The target was a metal-dependent phosphohydrolase from Pseudomonadota.

Target sequence: MKKGMTIAALAGLLLGTAPAAHAQAASGWRERLETFAHDHFRHPAWGWQHSRRDYDLARTLARSDGVALDDDVLFAAAFIHDIAAFAPWEDKDPSHDHSDVGADKLGPVLLGLGFPAGKIEQVRTATRTHMFYRQASSPEAIYLHDADALDWLGALGVARILATVEHGNPPPSPADPDAEPDLPHALATIERNLAQVPPGIQSPSARIRAAALVEEARGLLTRIRSEANGAL

Starting nanobody sequence: DVQLVESGGGLVQAGGSLRLSCAASGFNIGLDTTYWGRQAPGKGREWVSGIQQGNGDIAYASSVKGRFTISRDNAKNTLYLQMNNLKPEDTALYYCAKLSIEPGGAEQYWGQGTQVTVSS

Folding the sequences together gives this model.
């Protein structure tokens, strides 16, 4: 019986021994949001583990640039930004961008989890601009945006795209709608991302990291193609 | 079993006011997080304002802050939205809702909505 097993752990209640324990007024909402994300955002490419990576990387990038962030806003934004990819928050109308849908639907969720009500608008703004093709303007929004973009690059970005091929992602080309998703399609999508994602990156430290990650991913693509053509 | 019934919508000139009511049944409005949302023609649903369960903390979308006031009457099990200084862009179907979050699922309950139309 594995249903409901995510409820039982009390180990997180020992947070009072951590150096950050002084933020006791809001401590419960972080655990509730993490549990919520673990329970509802399950996907190999944009699930709760992706959210955790975005949070950690955004903090690292901002620290490297000497930029102070509101950690409450960043944590909430990182864990909630892909909410519109999951039922029941998804909107299947293709004219509605998931970043806008998520921003429009996350307020009640954060409020219900006990997130500070006065900070919800900052999280909505960060969510609305999190995609690489959008322009972020607050510090928390910029570093989430850039961390999210970087997570598409490098070896991990390659792995993320490949992990979704069985689910029809990338979808067949409009030029050949009967084509099935396959390795050449996935590799072409990776190449497209390597060209399209880096120009959207806004922060200095993320731009530097993007250059190295793109080089790494191109090297990996060369090796994959060599092996696919019969090389060892 | 859960029901939410909105009322108080109508046609109003820009700068005017309306008060929306949401009669709830099947749950205690003071013990759950409840909110108002709206949907304008051709757009997705938009969060407007909510009241957190327990302490009653209130949040507003920036587009309505300072003009709209959410409140509840626990004895009547009713949620309200006072809308002042209405603008044509406030034209939408307004609905009240609750979100229940539990292990293994999340459920949203919605009313049918009440139409607000703001003429210039």
């Amino acid at each position: 019986m594995k249903k409901g097993m995510t409820i039982a752990a009390l180990a997180g209640l020992l947070l009072g021994t951590a150096p950050a324990a002084h933020a006791q007024a809001a401590s419960g909402w972080r655990e509730r949001l993490e549990t919520f994300a673990h329970d509802h955002f399950r996907h190999p490419a944009w699930g709760w583990q992706h959210s955790r990576r975005d949070y950690d990387l955004a903090r690292t990038l901002a620290r490297s640039d000497g930029v102070a962030l509101d950690d409450d806003v960043l944590f909430a934004a990182a864990f909630i930004h892909d909410i519109a990819a999951f039922a029941p928050w998804e909107d299947k109308d293709p004219s509605h961008d998931h970043s806008d849908v998520g921003a429009d639907k996350l307020g009640p969720v954060l409020l219900g989890l006990g997130f500070p009500a006065g900070k919800i608008e900052q999280v909505r703004t960060a969510t609305r601009t999190h995609m690489f093709y959008r322009q972020a303007s607050s510090p928390e929004a910029i570093y989430l945006h850039d961390a999210d973009a970087l997570d598409w690059l490098g070896a991990l970005g390659v792995a993320r795209i490949l992990a979704t091929v069985e689910h029809g992602n990338p979808p067949p080309s409009p030029a050949d709608p009967d084509a099935e998703p396959d390795l050449p399609h996935a590799l072409a999508t990776i190449e497209r991302n390597l060209a399209q994602v880096p120009p959207g990156i806004q922060s200095p430290s993320a731009r530097i990291r993007a250059a190295a990650l793109v080089e790494e991913a191109r090297g990996l693509l060369t090796r994959i193609r060599s092996e696919a053509n019969g090389a060892l | 079993d859960v029901q939410l019934v909105e009322s108080g919508g109508g046609l109003v000139q820009a700068g005017g006011s309306l008060r929306l009511s949401c009669a709830a049944s099947g749950f205690n409005i003071g013990l759950d997080t409840t909110y108002w949302g709206r949907q304008a023609p051709g757009k997705g649903r938009e969060w407007v304002s909510g009241i957190q369960q327990g302490n009653g903390d209130i949040a507003y979308a920036s587009s309505v802050k300072g003009r709209f006031t959410i409140s509840r009457d626990n004895a009547k099990n009713t949620l309200y939205l006072q809308m002042n200084n209405l603008k044509p862009e406030d034209t939408a179907l307004y609905y009240c809702a609750k979100l229940s979050i539990e292990p293994g699922g999340a459920e949203q309950y919605w009313g049918q909505g009440t139409q607000v139309t703001v003429s210039s």

All structures and outcomes here were computed, with each verdict resting on the score of a predicted interface and not on an assay.

Round 1 gave the nanobody lysine in place of Gln52 in CDR2 and, in CDR3, phenylalanine in place of Ile101 and asparagine in place of Gln108. Gln52 had hydrogen-bonded to the backbone of target Leu111, Ile101 had rested against target Phe36 and Leu113, and Gln108 had grazed target Pro88 and Trp89. The variant scored below the starting design, which remained the running best. No reliable pose emerged, so the loss could not be traced to any one mutation.

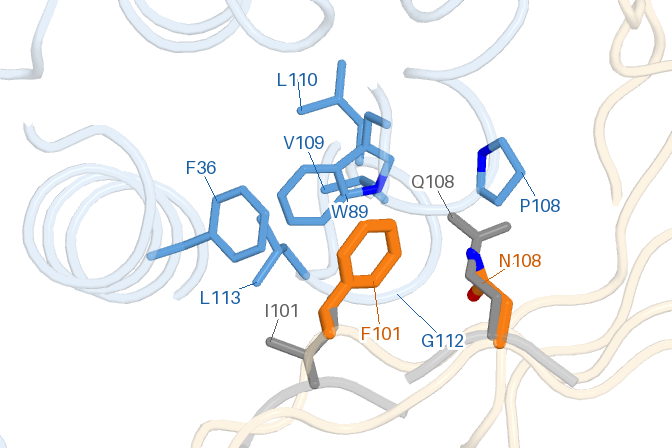
Phenylalanine in place of Ile101 and asparagine in place of Gln108, overlaid on the earlier pose near target Phe36, Trp89 and Leu113, with old side chains gray, new ones orange and target residues blue. Each close-up shows one of several predicted models, with close polar atoms joined by dashes; the description keeps to bonds found in a majority of the models.

Round 2 tried only asparagine in place of Gln52, which besides its hydrogen bond had lain against target Leu111 and Gly114. This design was predicted to bind far better and became the running best. Asn52 still leaned on Leu111, though without the hydrogen bond, and binder Ala106 gained contact with target Pro88. An amide shorter by one methylene may have let the surfaces settle together more comfortably.

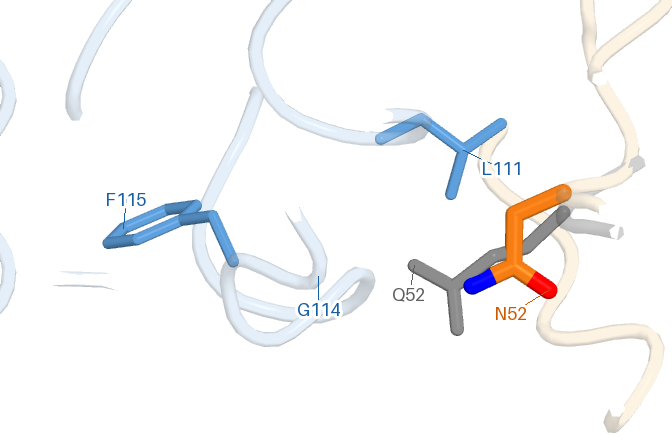
Asparagine in place of Gln52, beside target Leu111, Gly114 and Phe115.

Round 3 combined glycine in place of Ala59, in CDR2, with isoleucine in place of Gln108. The alanine had lightly touched target Leu111, Ala117 and Ile120, and the glutamine target Pro88 and Trp89. The pair underperformed badly in silico and was dropped. The binder could not be placed with confidence; a more flexible backbone at 59 or the loss of a polar group at 108 might have contributed.

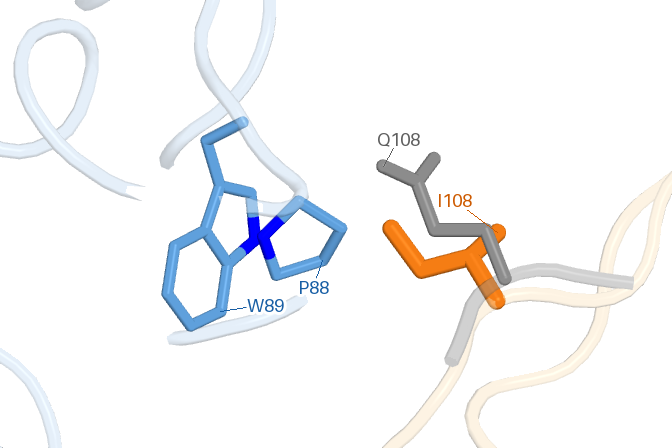
Isoleucine in place of Gln108, overlaid on the earlier pose near target Pro88 and Trp89.

Round 4 put glutamine in place of Asn52, serine in place of Ala106 and asparagine in place of Gln108. Asn52 had contacted target Leu111, while Ala106 and, more faintly, Gln108 had met target Pro88 and Trp89. The result scored far below the running best and had no dependable pose. Undoing the gain of round 2 was a plausible cause, although the other mutations could have shared in it.

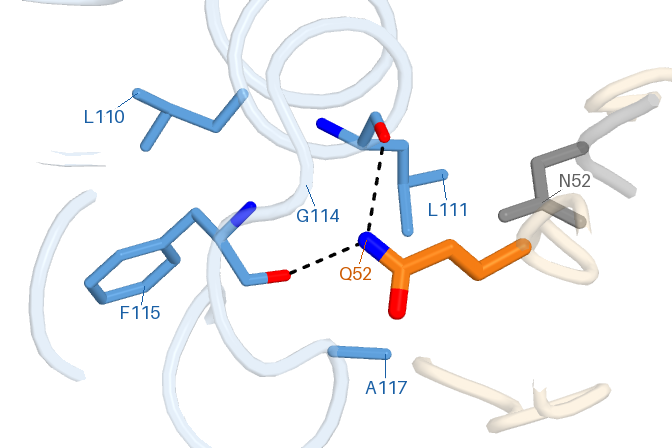
Glutamine in place of Asn52, near target Leu111, Gly114 and Ala117.

Round 5 introduced phenylalanine in place of Ile51, a CDR2 residue that only brushed target Leu111. The mutation was predicted to impair binding severely, and no pose could be trusted. This position usually points into a nanobody's own core, so a rigid ring may have disturbed the support for neighboring Asn52.

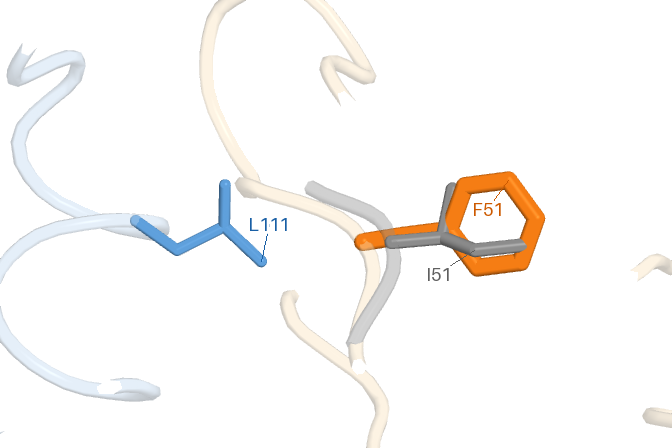
Phenylalanine in place of Ile51, overlaid on the earlier pose beside target Leu111.

Round 6 altered CDR3 with leucine in place of Ile101, serine in place of Ala106 and glutamate in place of Gln108. In the running best, Ile101 had sat against target Phe36 and His40, and Ala106 against target Pro88 and Trp89, which Gln108 just reached. The variant was superior by the score, and all three mutations were carried forward.

Leu101 nestled against target Phe36, Gly112 and Leu113, a nonpolar patch suited to an aliphatic side chain. Ser106 stayed on Trp89 and hydrogen-bonded to target His40, while Glu108 formed a salt bridge with target Lys105, something a neutral amide cannot do. Binder Trp47 also gained packing against target Asp104. Better matching of shape and polarity probably helped, but no single mutation could be credited.

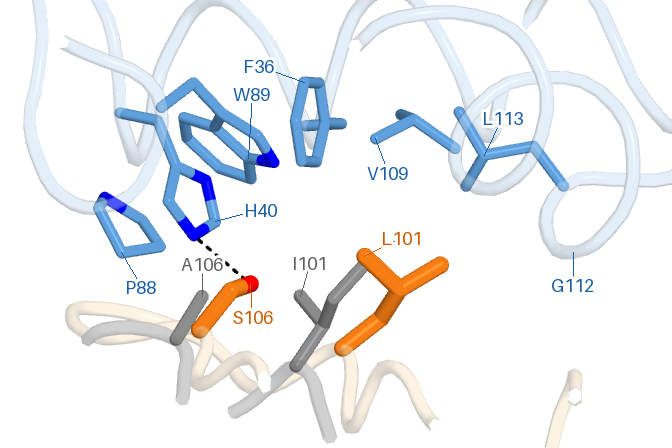
Leucine in place of Ile101 and serine in place of Ala106, among target Phe36, His40, Trp89 and Leu113.

Round 7 tested histidine in place of Ser106, the partner of target His40 and Trp89. It was predicted to bind worse than the running best. His106 lay against target Pro88 and Trp89 without the hydrogen bond, the pose shifted, and binder Glu108 lost its salt bridge. The ring seemed too large for the serine's niche, and contacts gained elsewhere did not compensate.

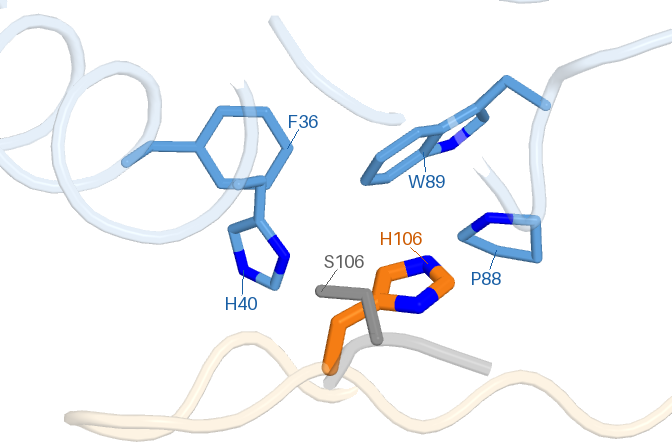
Histidine in place of Ser106, with target Phe36, His40, Pro88 and Trp89.

Round 8 brought tyrosine in place of Ile51, still at the fringe of target Leu111. This variant was far inferior by the score. Tyr51 hardly touched the target either, but the binder shifted and its Gln53 lost a hydrogen bond to the backbone of target Gly112. Together with round 5, this suggested that aromatic bulk here acted indirectly, by distorting CDR2.

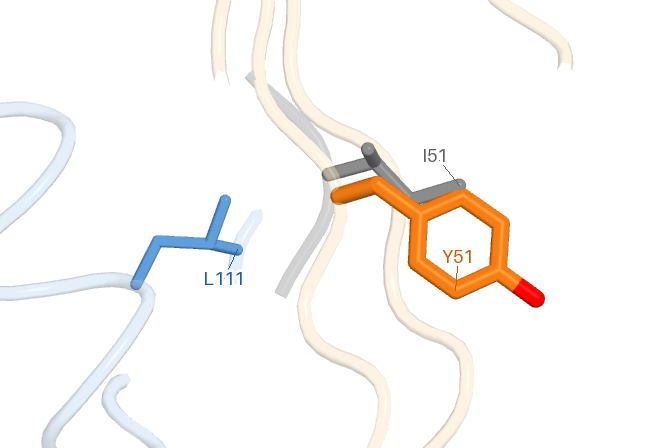
Tyrosine in place of Ile51, near target Leu111.

Round 9 placed tryptophan in CDR3 in place of Pro103, which had skimmed target Asp39. The design scored below the running best. Trp103 made only glancing contact with target Lys2, and binder Trp47 lost its packing against target Asp104. The loop may have given up proline's rigidity without finding anywhere to bury the indole.

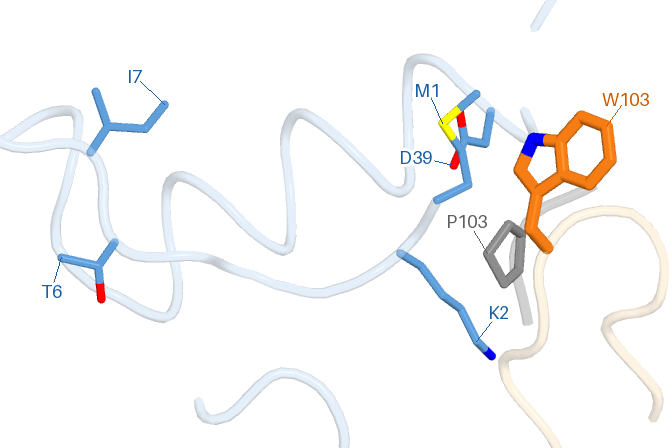
Tryptophan in place of Pro103, near target Lys2 and Asp39.

In round 10, valine stood in place of Glu107, a CDR3 residue in marginal contact with target Lys2. Binding was predicted to be far worse. With no credible pose, contacts offered no explanation, though an exposed carboxylate may have suited this loop better than a branched hydrophobic group.

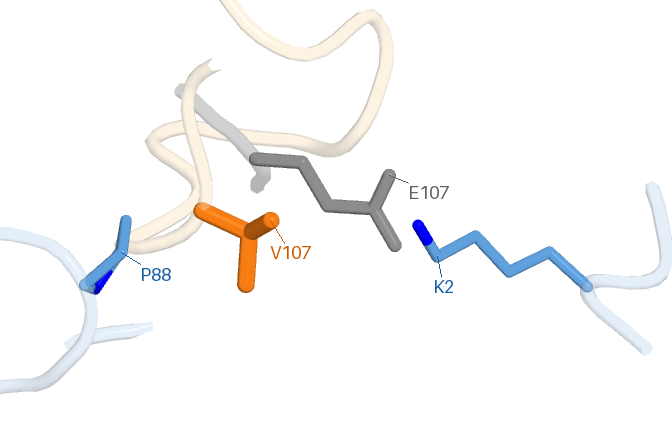
Valine in place of Glu107, overlaid on the earlier pose near target Lys2 and Pro88.

Round 11 paired methionine in place of Gly104 with proline in place of Glu107; the old residues had just reached target Asp39 and Lys2, respectively. The variant scored far below the running best. It adopted a different pose, with Met104 against target Trp152 and Asn193 and Pro107 close to target Pro171. Proline may have reshaped CDR3, but its effect was not separated from that of methionine.

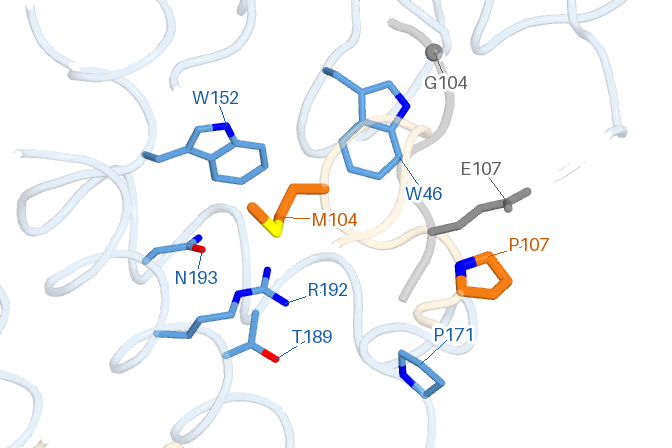
Methionine in place of Gly104 and proline in place of Glu107, near target Trp152, Pro171 and Asn193, with the old binder overlaid on the new pose.

Round 12 used tyrosine in place of Glu102, which had grazed target Lys2 and His40, and aspartate in place of Glu108, the partner of target Lys105. The combination underperformed in silico. The binder docked differently: Tyr102 hydrogen-bonded to target Glu90 and the backbone of target Ala85, and Asp108 paired with target Arg192. Aspartate may have been too short to keep the original bridge, and new polar contacts alone did not signal a better design.

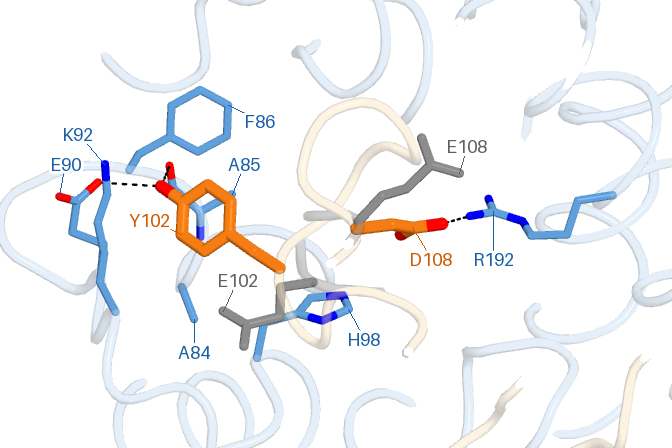
Tyrosine in place of Glu102 and aspartate in place of Glu108, near target Ala85, Glu90 and Arg192, with the old binder overlaid on the new pose.

Round 13 set glutamine in place of Ser106, next to target His40 and Trp89. The mutation was predicted to impair binding greatly. Gln106 ended up against target Asn169 in another pose. As with histidine, the ability to hydrogen-bond apparently could not make up for extra size.

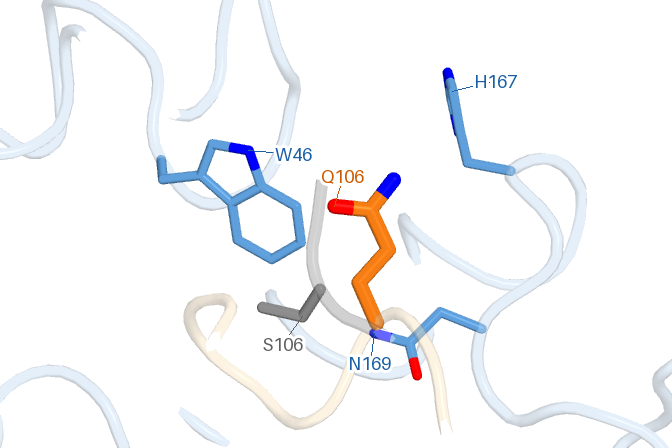
Glutamine in place of Ser106, near target Trp46, His167 and Asn169, with the old binder overlaid on the new pose.

Round 14 joined aspartate in place of Leu31, a CDR1 residue without persistent target contact, to tyrosine in place of Gly104, which had brushed target Asp39. The variant outperformed the running best in silico and replaced it. The pose shifted, yet neither new residue touched the target consistently, so their contacts did not explain the gain. An indirect effect on loop shape was possible.

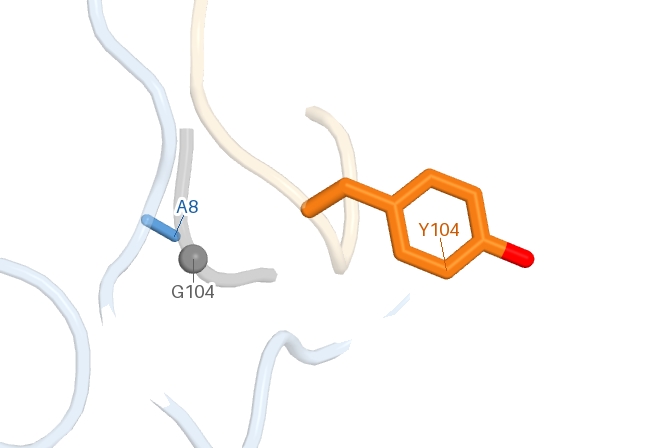
Tyrosine in place of Gly104, near target Ala8, with the old binder overlaid on the new pose.

Round 15 introduced proline in place of Tyr35, which had rested on target Pro108, and arginine in place of binder Glu108, the partner of target Lys105. The design was far inferior by the score and yielded no reliable pose. Proline could have disrupted the strand at the end of CDR1, and arginine could have been repelled by the lysine; neither was tested alone.

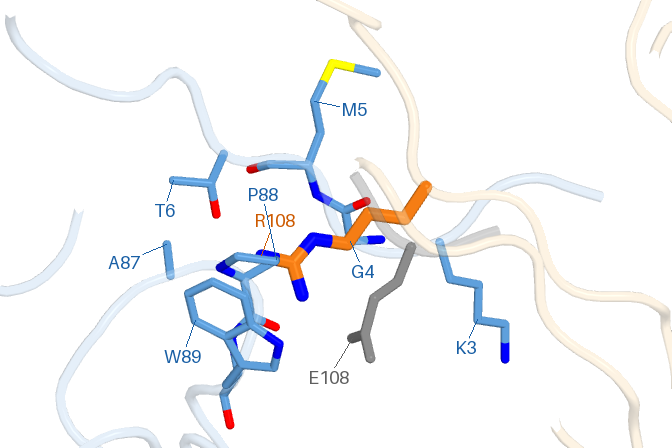
Arginine in place of Glu108, overlaid on the earlier pose near target Met5, Pro88 and Trp89.

The best design overall came from round 14 and was predicted to bind far better than the starting nanobody. It carried Asp31, Asn52, Leu101, Tyr104, Ser106 and Glu108.

Final sequence: DVQLVESGGGLVQAGGSLRLSCAASGFNIGDDTTYWGRQAPGKGREWVSGINQGNGDIAYASSVKGRFTISRDNAKNTLYLQMNNLKPEDTALYYCAKLSLEPYGSEEYWGQGTQVTVSS

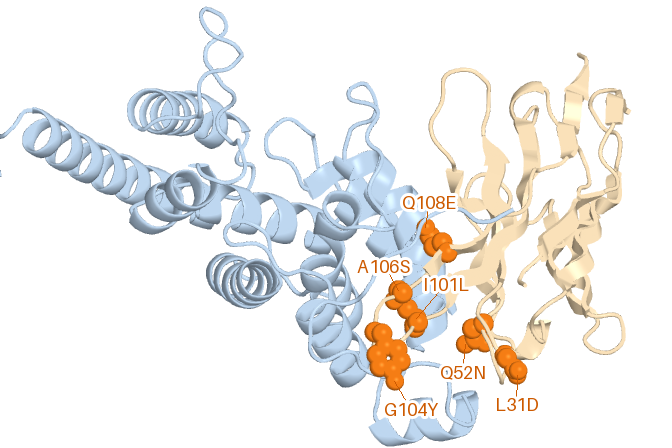
The final complex, with the target pale blue, the binder pale orange and side chains that differ from the start as orange spheres.

The predictions favored a binder that covered the target's largely nonpolar stretch from Pro108 to Leu113. Binder Thr33, Tyr35, Trp47, Leu99 and Leu101 supplied that packing, with Leu101 also reaching target Phe36. Polar contacts surrounded it: in the final model, binder Asn52 and Gln53 hydrogen-bonded to the backbone of target Leu111 and Gly112, and binder Ser62 to target Glu121. The preferred side chains were a short amide at 52, a small hydroxyl-bearing residue at 106 facing target His40 and, though never tested alone, leucine at 101 and glutamate at 108 opposite target Lys105. The predictions disfavored aromatic rings at binder position 51, larger residues at 106, tryptophan in place of Pro103 and valine in place of Glu107.